# Fitting a nanobody to RsfS

The ribosomal silencing factor RsfS from Pseudomonadota poses a problem of mixed chemistry. At the site considered here, aromatic and aliphatic side chains from helices and strands lie among acidic and basic ones. A binder has to cover the greasy surface while leaving polar groups either a partner or access to water.

Target sequence: MATAETLRDLAISVLDEHKALDIKSIDVRKQTDITDYLIIASGTSDRHLRALADAVMACMREEGVKPIGKEGLTVGDWALVDLGDVVVHVMRPEVRDFYQLERLWGELPQLRGQNEGR

Starting nanobody: QVQLVESGGGLVQPGGSLRLSCVASGFTSSPDLVVVMGWFRQAPGKEREGLSRIDIDGDGTTSYSDSVKGRFTISRDNAKNTVYLQMNSLKPEDTAVYYCARLEYRISILGPYLYWGQGTQVTVSS

Co-folded model of the target and the binder:
């Protein structure tokens, strides 16, 4: 059974192979229990974003990982691939800079850690 | 139906000012959503450029691109569901179609929704 870290590393490798830009991984286990890692990457066009998302999906199916979903491709500015323990966001650079998703995750409450032993 | 409607564009001389407005309608608020709005522009033959953004919730944190910082000011009026872009010291290179954008990120499913207005033309010419 693939670990979240294995899925993360595999997704990063696929994105890099398909020339995604500025690939970043964020550990969100302390902020949410929905997923373990976010991967954020940029693409140069709507077609490139679609190709990146499709490549991640195809790679995961070849490895026996069933992707849960894919969103945003019809808009062409931001696509999401949900792998369960990993969620991949591919965005046009100007949309990525606009939203600053990395800053959002730095500001969220640490829901997974609020009842830890202390 | 959700929509973003820009207004306030037009023809202006260099050094002049314009104020753009973007009215958001039909959107539902929720504690699960993180909402950012802002402005992009696109001139013919150029790539779309992000100009400014403002957090719709919380303290209204803003950010500006280097190309407009100091000349443009983004603001919001949440009671009117409106975001503004005050554009001062306009230059011919500011000529473009200006687009309002709204990004809603739903925390519970980690899913983005991105909405665009239809755009308003700004022309800076003598």
């Amino acid at each position: 059974m693939a670990t979240a870290e294995t899925l993360r590393d595999l997704a990063i490798s696929v994105l890099d192979e398909h020339k995604a830009l500025d690939i970043k991984s964020i550990d969100v286990r302390k902020q949410t229990d929905i997923t373990d890692y976010l991967i954020i990457a940029s693409g140069t066009s709507d077609r490139h974003l679609r190709a990146l998302a499709d490549a991640v999906m195809a790679c995961m199916r070849e490895e026996g990982v069933k992707p849960i979903g894919k969103e945003g491709l019809t808009v062409g500015d931001w696509a999401l691939v949900d792998l369960g323990d990993v969620v991949v966001h591919v965005m046009r650079p100007e949309v990525r800079d606009f939203y600053q998703l990395e800053r959002l995750w730095g500001e969220l409450p640490q829901l997974r850690g609020q009842n830890e032993g202390r | 139906q959700v929509q973003l409607v820009e207004s306030g564009g037009g023809l202006v001389q260099p050094g002049g000012s314009l104020r753009l407005s973007c009215v958001a309608s039909g959107f539902t608020s929720s504690p699960d959503l993180v909402v950012v709005m802002g402005w992009f522009r696109q001139a013919p033959g150029k790539e779309r450029e992000g100009l400014s953004r403002i957090d719709i919730d919380g303290d209204g944190t803003t950010s500006y691109s280097d190309s407009v910082k100091g000349r443009f000011t983004i603001s919001r009026d949440n009671a009117k569901n409106t975001v503004y872009l005050q554009m001062n010291s306009l230059k011919p290179e500011d000529t473009a179609v200006y687009y309002c954008a709204r990004l809603e990120y739903r925390i519970s499913i980690l899913g983005p929704y991105l909405y665009w207005g239809q755009g308003t033309q700004v022309t800076v010419s003598s």

All structures and binding effects here are computed, not measured. Numbering is sequential along each chain and follows no antibody scheme.

In the starting model, the nanobody's V36, F40, R53 and A101 gather around target F98, while its third binding loop, CDR3, reaches across neighboring hydrophobic residues. Each trial makes a substitution in the working design, the highest-ranked variant up to that point.

## Trial 1: I107V

I107V gives a predicted loss. In CDR3, I107 only grazes target I34 and L108, and valine is one carbon smaller. The variant cannot be placed reliably, and such faint original contacts do little to explain the result. Isoleucine stays.

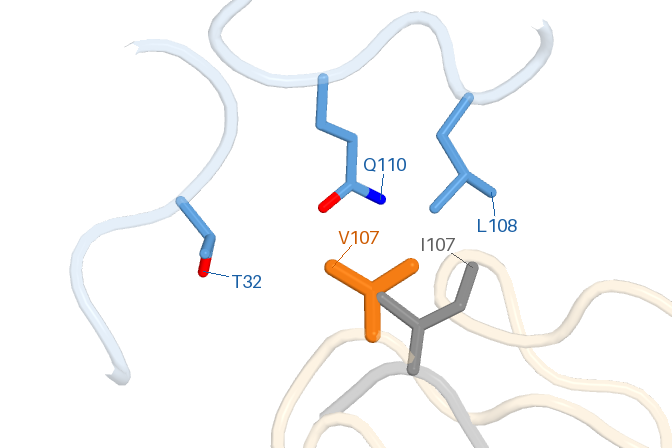
I107V near target T32, L108 and Q110, with the old side chain gray, the new one orange and target residues blue. These views use one predicted model apiece and draw its polar contacts as dashes; the text follows the consensus of the predictions, so the two can differ.

## Trial 2: Y105F

Y105F makes a poorer predicted binder. The CDR3 tyrosine hydrogen-bonds to target H89 and lies against H89, L101, L104 and W105. Phenylalanine keeps the ring but lacks the hydroxyl, which suggests that the hydrogen bond matters, although the variant's own binding geometry is uncertain. Tyrosine is retained.

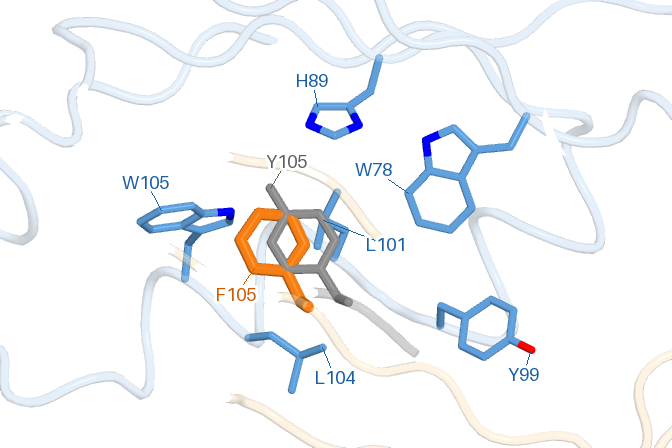
Y105F among target W78, H89, Y99, L101, L104 and W105.

## Trial 3: S108G

S108G is predicted to destabilize the complex and is set aside. This CDR3 serine merely brushes target I34, and the glycine variant yields no dependable model of the complex. Glycine allows many more backbone conformations, so the cost may come from a looser loop.

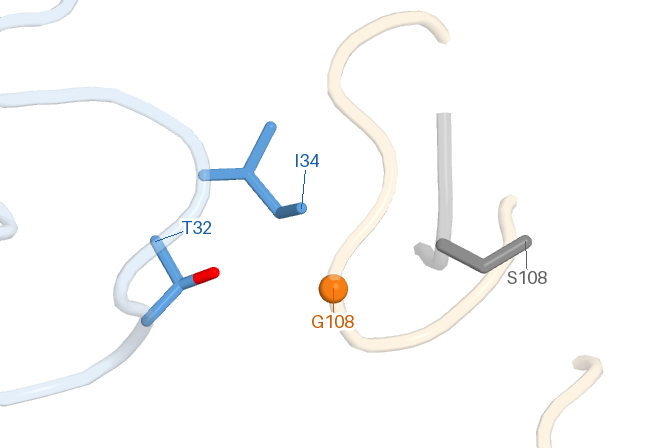
S108G beside target T32 and I34.

## Trial 4: A101L

A101L is predicted to be damaging. At the base of CDR3, the alanine methyl rests against target F98. The leucine variant has no trustworthy placement, but its larger, branched side chain plausibly takes space that the target's ring needs. The working design is still the starting sequence.

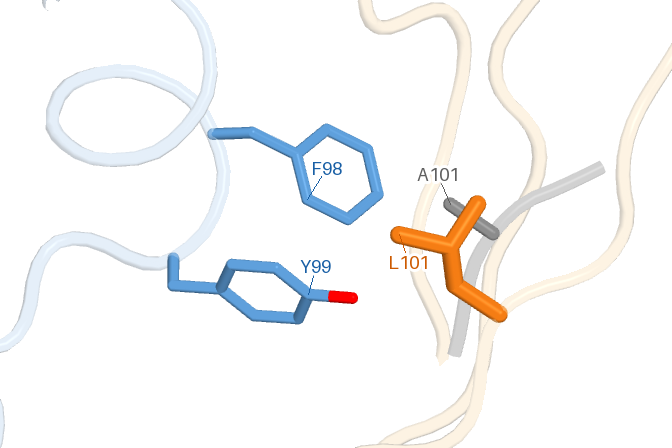
A101L with target F98 and Y99.

## Trial 5: G111R

G111R brings a predicted gain and is carried forward. Where the CDR3 glycine hardly reaches target L80, arginine lies along E71 and L80 and forms salt bridges with target E71 and D82. Its hydrocarbon stem and positive tip appear well suited to a leucine flanked by acids.

Nearby, binder L103 trades target W78 for F98, binder P112 meets target Y99, and binder R48 no longer sits close to the like-charged target R92. These shifts may also contribute.

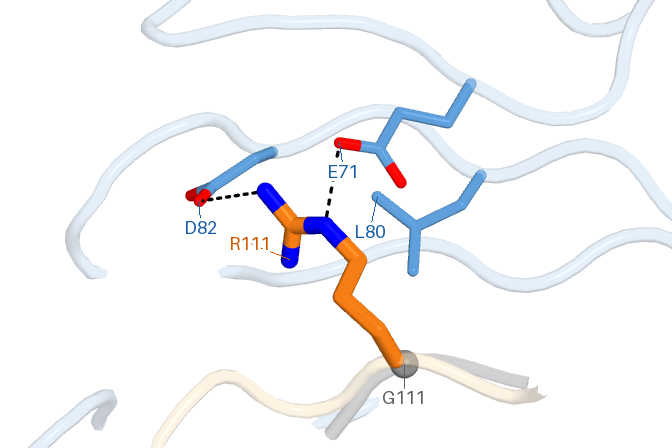
G111R with target E71, L80 and D82.

## Trial 6: L103A

L103A makes a better predicted binder and joins the working design. Alanine at this CDR3 position contacts target F98 and Y99, as leucine does. In addition, the backbones of binder E104 and Y113 now hydrogen-bond to target Y99, and binder P112 reaches target M91. The smaller side chain probably lets the loop settle closer, bringing its main chain within bonding distance.

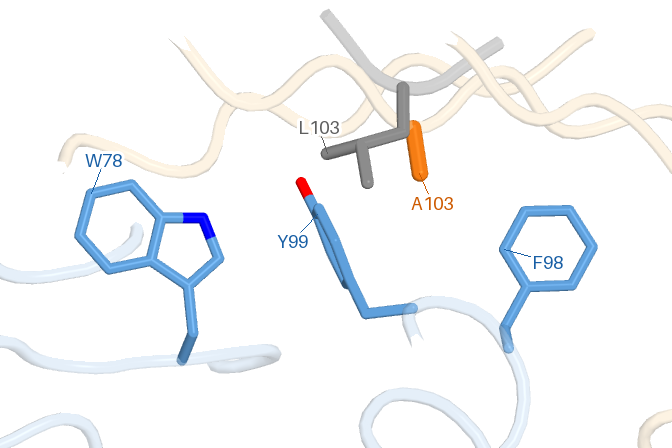
L103A beside target W78, F98 and Y99.

## Trial 7: R53L

R53L causes a large predicted loss. In CDR2, R53 lies against target F98 and Q100, hydrogen-bonding to the F98 backbone and to Q100. Leucine's side chain cannot make these bonds, and the variant's position on the target is unresolved. Arginine stays, its bonds apparently outweighing the positive charge of nearby target R103.

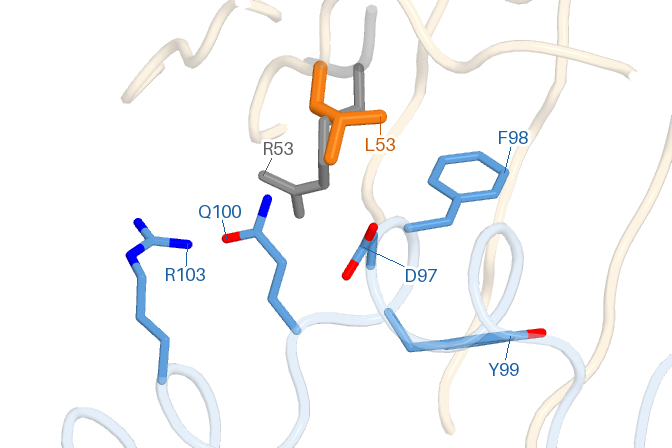
R53L near target D97, F98, Y99, Q100 and R103.

## Trial 8: L110P

L110P is predicted to destabilize the complex severely and is not kept. The CDR3 leucine covers target I34, T35, V87 and W105, whereas proline reaches only I34. Binder E104 also loses its backbone bond to target Y99, while binder P112 and L114 part from target M91 and D77, respectively. Proline's short, constrained ring likely both underfills the patch and distorts the loop.

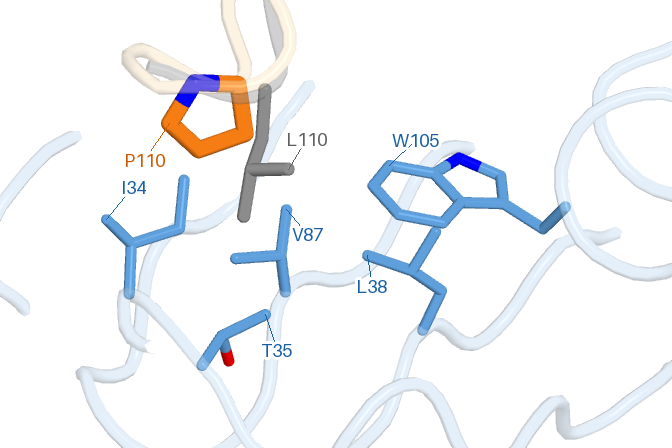
L110P among target I34, T35, L38, V87 and W105.

## Trial 9: R53S

R53S yields a much poorer predicted binder, so arginine remains. Serine still touches target F98 but gives up the bond to its backbone and the contacts with target Q100. Taken with the leucine variant, this suggests that the position needs reach and hydrogen-bond donors together.

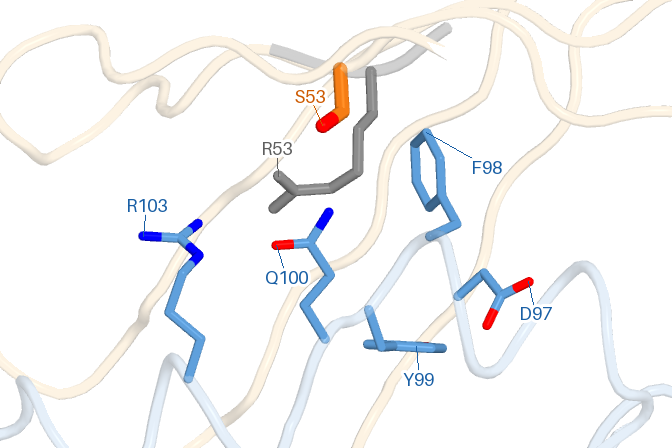
R53S near target D97, F98, Y99, Q100 and R103.

## Trial 10: G38A

G38A is predicted to be highly damaging and is dropped. The CDR1 glycine makes only glancing contact with target F98. Alanine presses against that residue, but hydrogen bonds vanish between binder S63 and target Q100 and between the binder E104 backbone and target Y99. The added methyl may act as a wedge, making a local contact at the expense of the wider fit.

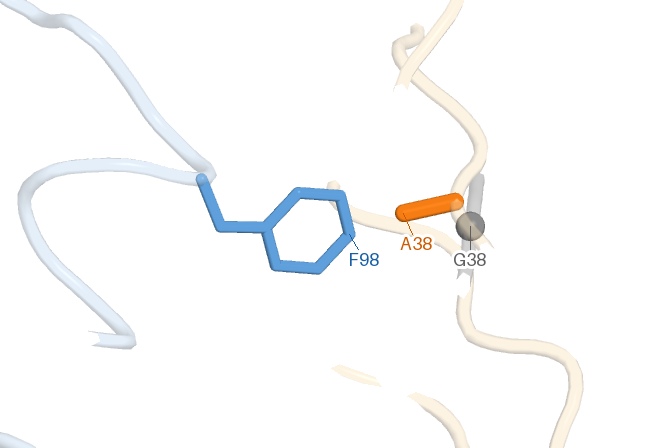
G38A next to target F98.

## Trial 11: I109T

I109T is predicted to be advantageous and is adopted. Neither residue at this CDR3 position makes lasting contact with the target, yet binder Y105 gains a hydrogen bond to target W105. Threonine keeps isoleucine's branching while adding polarity, and may subtly reposition the loop. Any such effect is indirect.

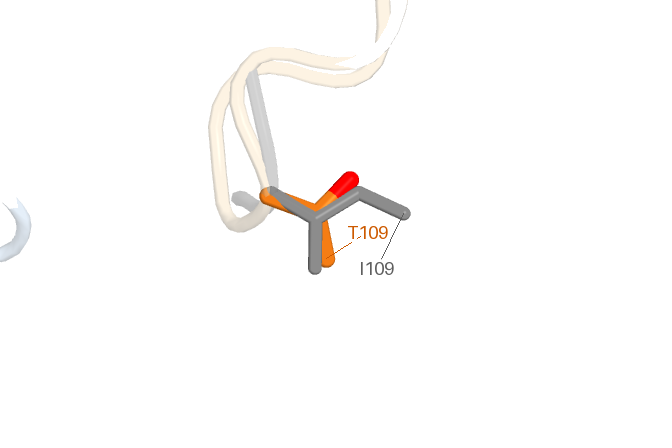
I109T, with no target residue close enough to be drawn.

## Trial 12: Y105N

Y105N leads to a large predicted loss. The binder's tyrosine now hydrogen-bonds to target H89 and W105 and nestles against target L101, L104 and W105. No reliable arrangement emerges for the variant. Asparagine can form hydrogen bonds, but is probably too short and too polar to stand in for the ring, so tyrosine stays.

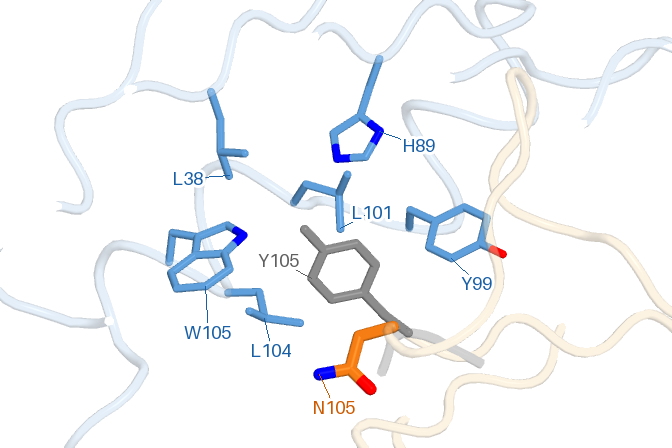
Y105N laid onto the earlier design's pose, with target H89, Y99, L101, L104 and W105.

## Trial 13: S108M

S108M is predicted to be tolerated, with essentially no change. Methionine, like serine, only skims target I34. Size and polarity seem to count for little here, consistent with the idea that glycine's cost lies in backbone flexibility. The working design keeps serine.

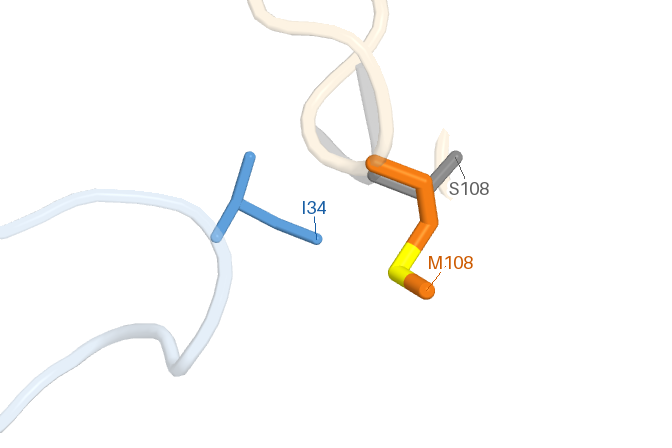
S108M beside target I34.

## Trial 14: Y105W

Y105W is predicted to destabilize the complex greatly and is rejected. The new tryptophan contacts target H89, L101 and W105, but lacks tyrosine's hydrogen bonds and its contact with target L104. Binder L110 also separates from target V87. All three replacements point toward a need for a ring of tyrosine's size with a hydroxyl at its tip.

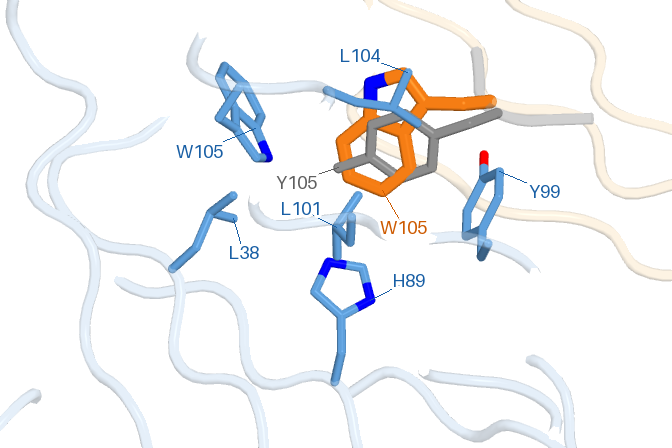
Y105W among target L38, H89, Y99, L101, L104 and W105.

## Trial 15: I107D

I107D makes a far poorer predicted binder and is discarded. In the working design, I107 rests on target L108. Aspartate loses this contact and scarcely reaches target I34. A carboxylate is costly to dehydrate beside nonpolar groups, which could explain why the penalty is larger than the earlier one for valine.

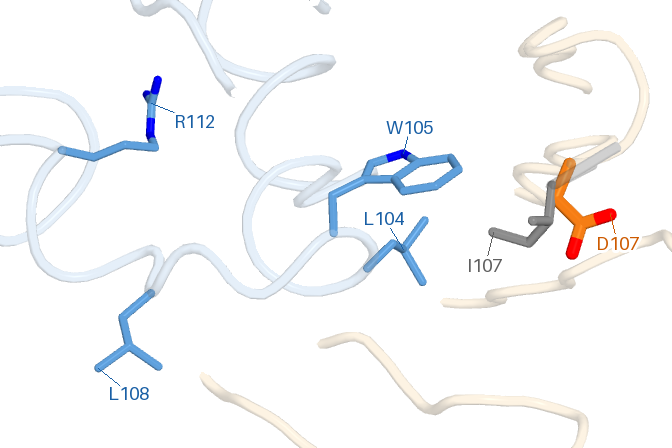
I107D near target L104, W105, L108 and R112.

## Trial 16: A103D

A103D produces a large predicted loss, and alanine is kept. Its methyl sits against target F98 and Y99, while the aspartate variant cannot be positioned with confidence. A charge would probably be poorly solvated between these rings, and the extra bulk could disturb the close approach that alanine seems to allow.

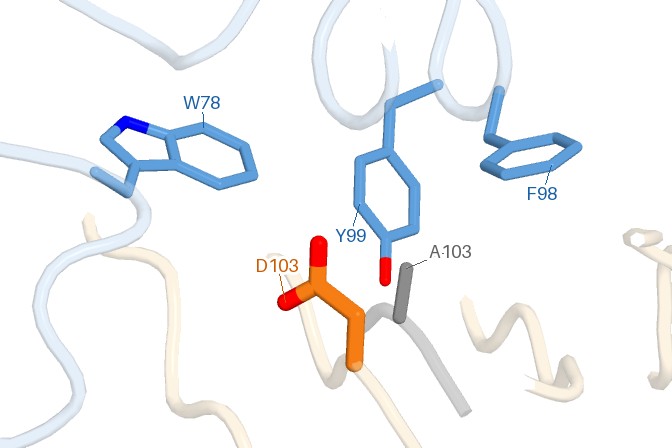
A103D beside target W78, F98 and Y99.

## Trial 17: R106D

R106D is predicted to stabilize the complex and is carried forward. Neither side chain at this CDR3 position engages the target persistently. Binder Y105 gains contact with target Y99, while binder P112 loses contact with target H89. Reversing the charge may alter loop shape or longer-range electrostatics, but the contacts do not settle the cause.

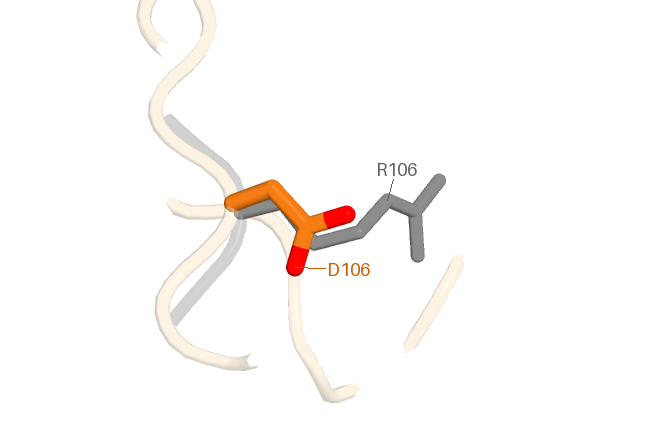
R106D, with no target residue near enough to appear.

## The combined design: L103A/R106D/I109T/G111R

The highest-ranked variant carries L103A/R106D/I109T/G111R, all in CDR3. It is a far better predicted binder than the start, and its interface is modelled with confidence.

Final sequence: QVQLVESGGGLVQPGGSLRLSCVASGFTSSPDLVVVMGWFRQAPGKEREGLSRIDIDGDGTTSYSDSVKGRFTISRDNAKNTVYLQMNSLKPEDTAVYYCARAEYDISTLRPYLYWGQGTQVTVSS

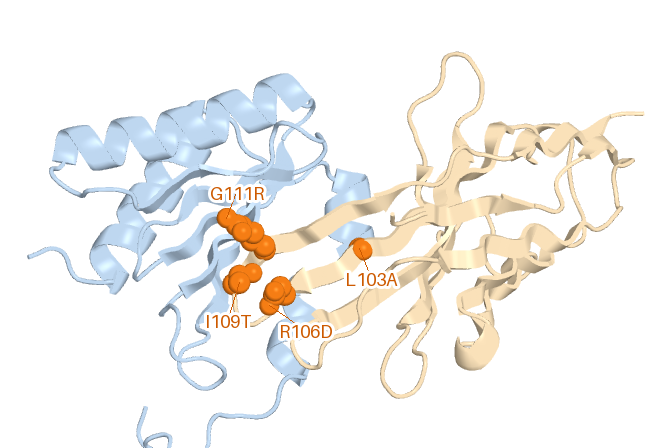
The whole final complex, with the target pale blue, the binder pale orange and the side chains of L103A/R106D/I109T/G111R as orange spheres.

## What RsfS wants from a binder

The predictions favor a close fit around target F98 and Y99. Small binder residues, G38, A101 and A103, appear to leave room for these rings and let the backbones of binder E104 and Y113 bond to target Y99. Binder V36 and F40 flank target F98, and binder R53 supplies a long hydrogen-bond donor for the F98 backbone and target Q100.

On the adjoining hydrophobic surface, the predictions favor tyrosine at binder position 105, bonding to target H89 and W105, with leucine at 110 and isoleucine at 107. Arginine at binder position 111 suits target E71 and L80. Other modelled salt bridges, untested by substitution, join binder E47 to target R92, binder R48 to target D77 and E94, and binder D55 to target R103. Away from direct contact, aspartate at binder position 106 and threonine at 109 are preferred.

In the binder, the predictions argue against added bulk at 38, 101 or 103, negative charge at 103 or 107, and shorter side chains at 53 or 107. They also disfavor replacing Y105, even with another aromatic, and changing the loop's backbone freedom with glycine at 108 or proline at 110.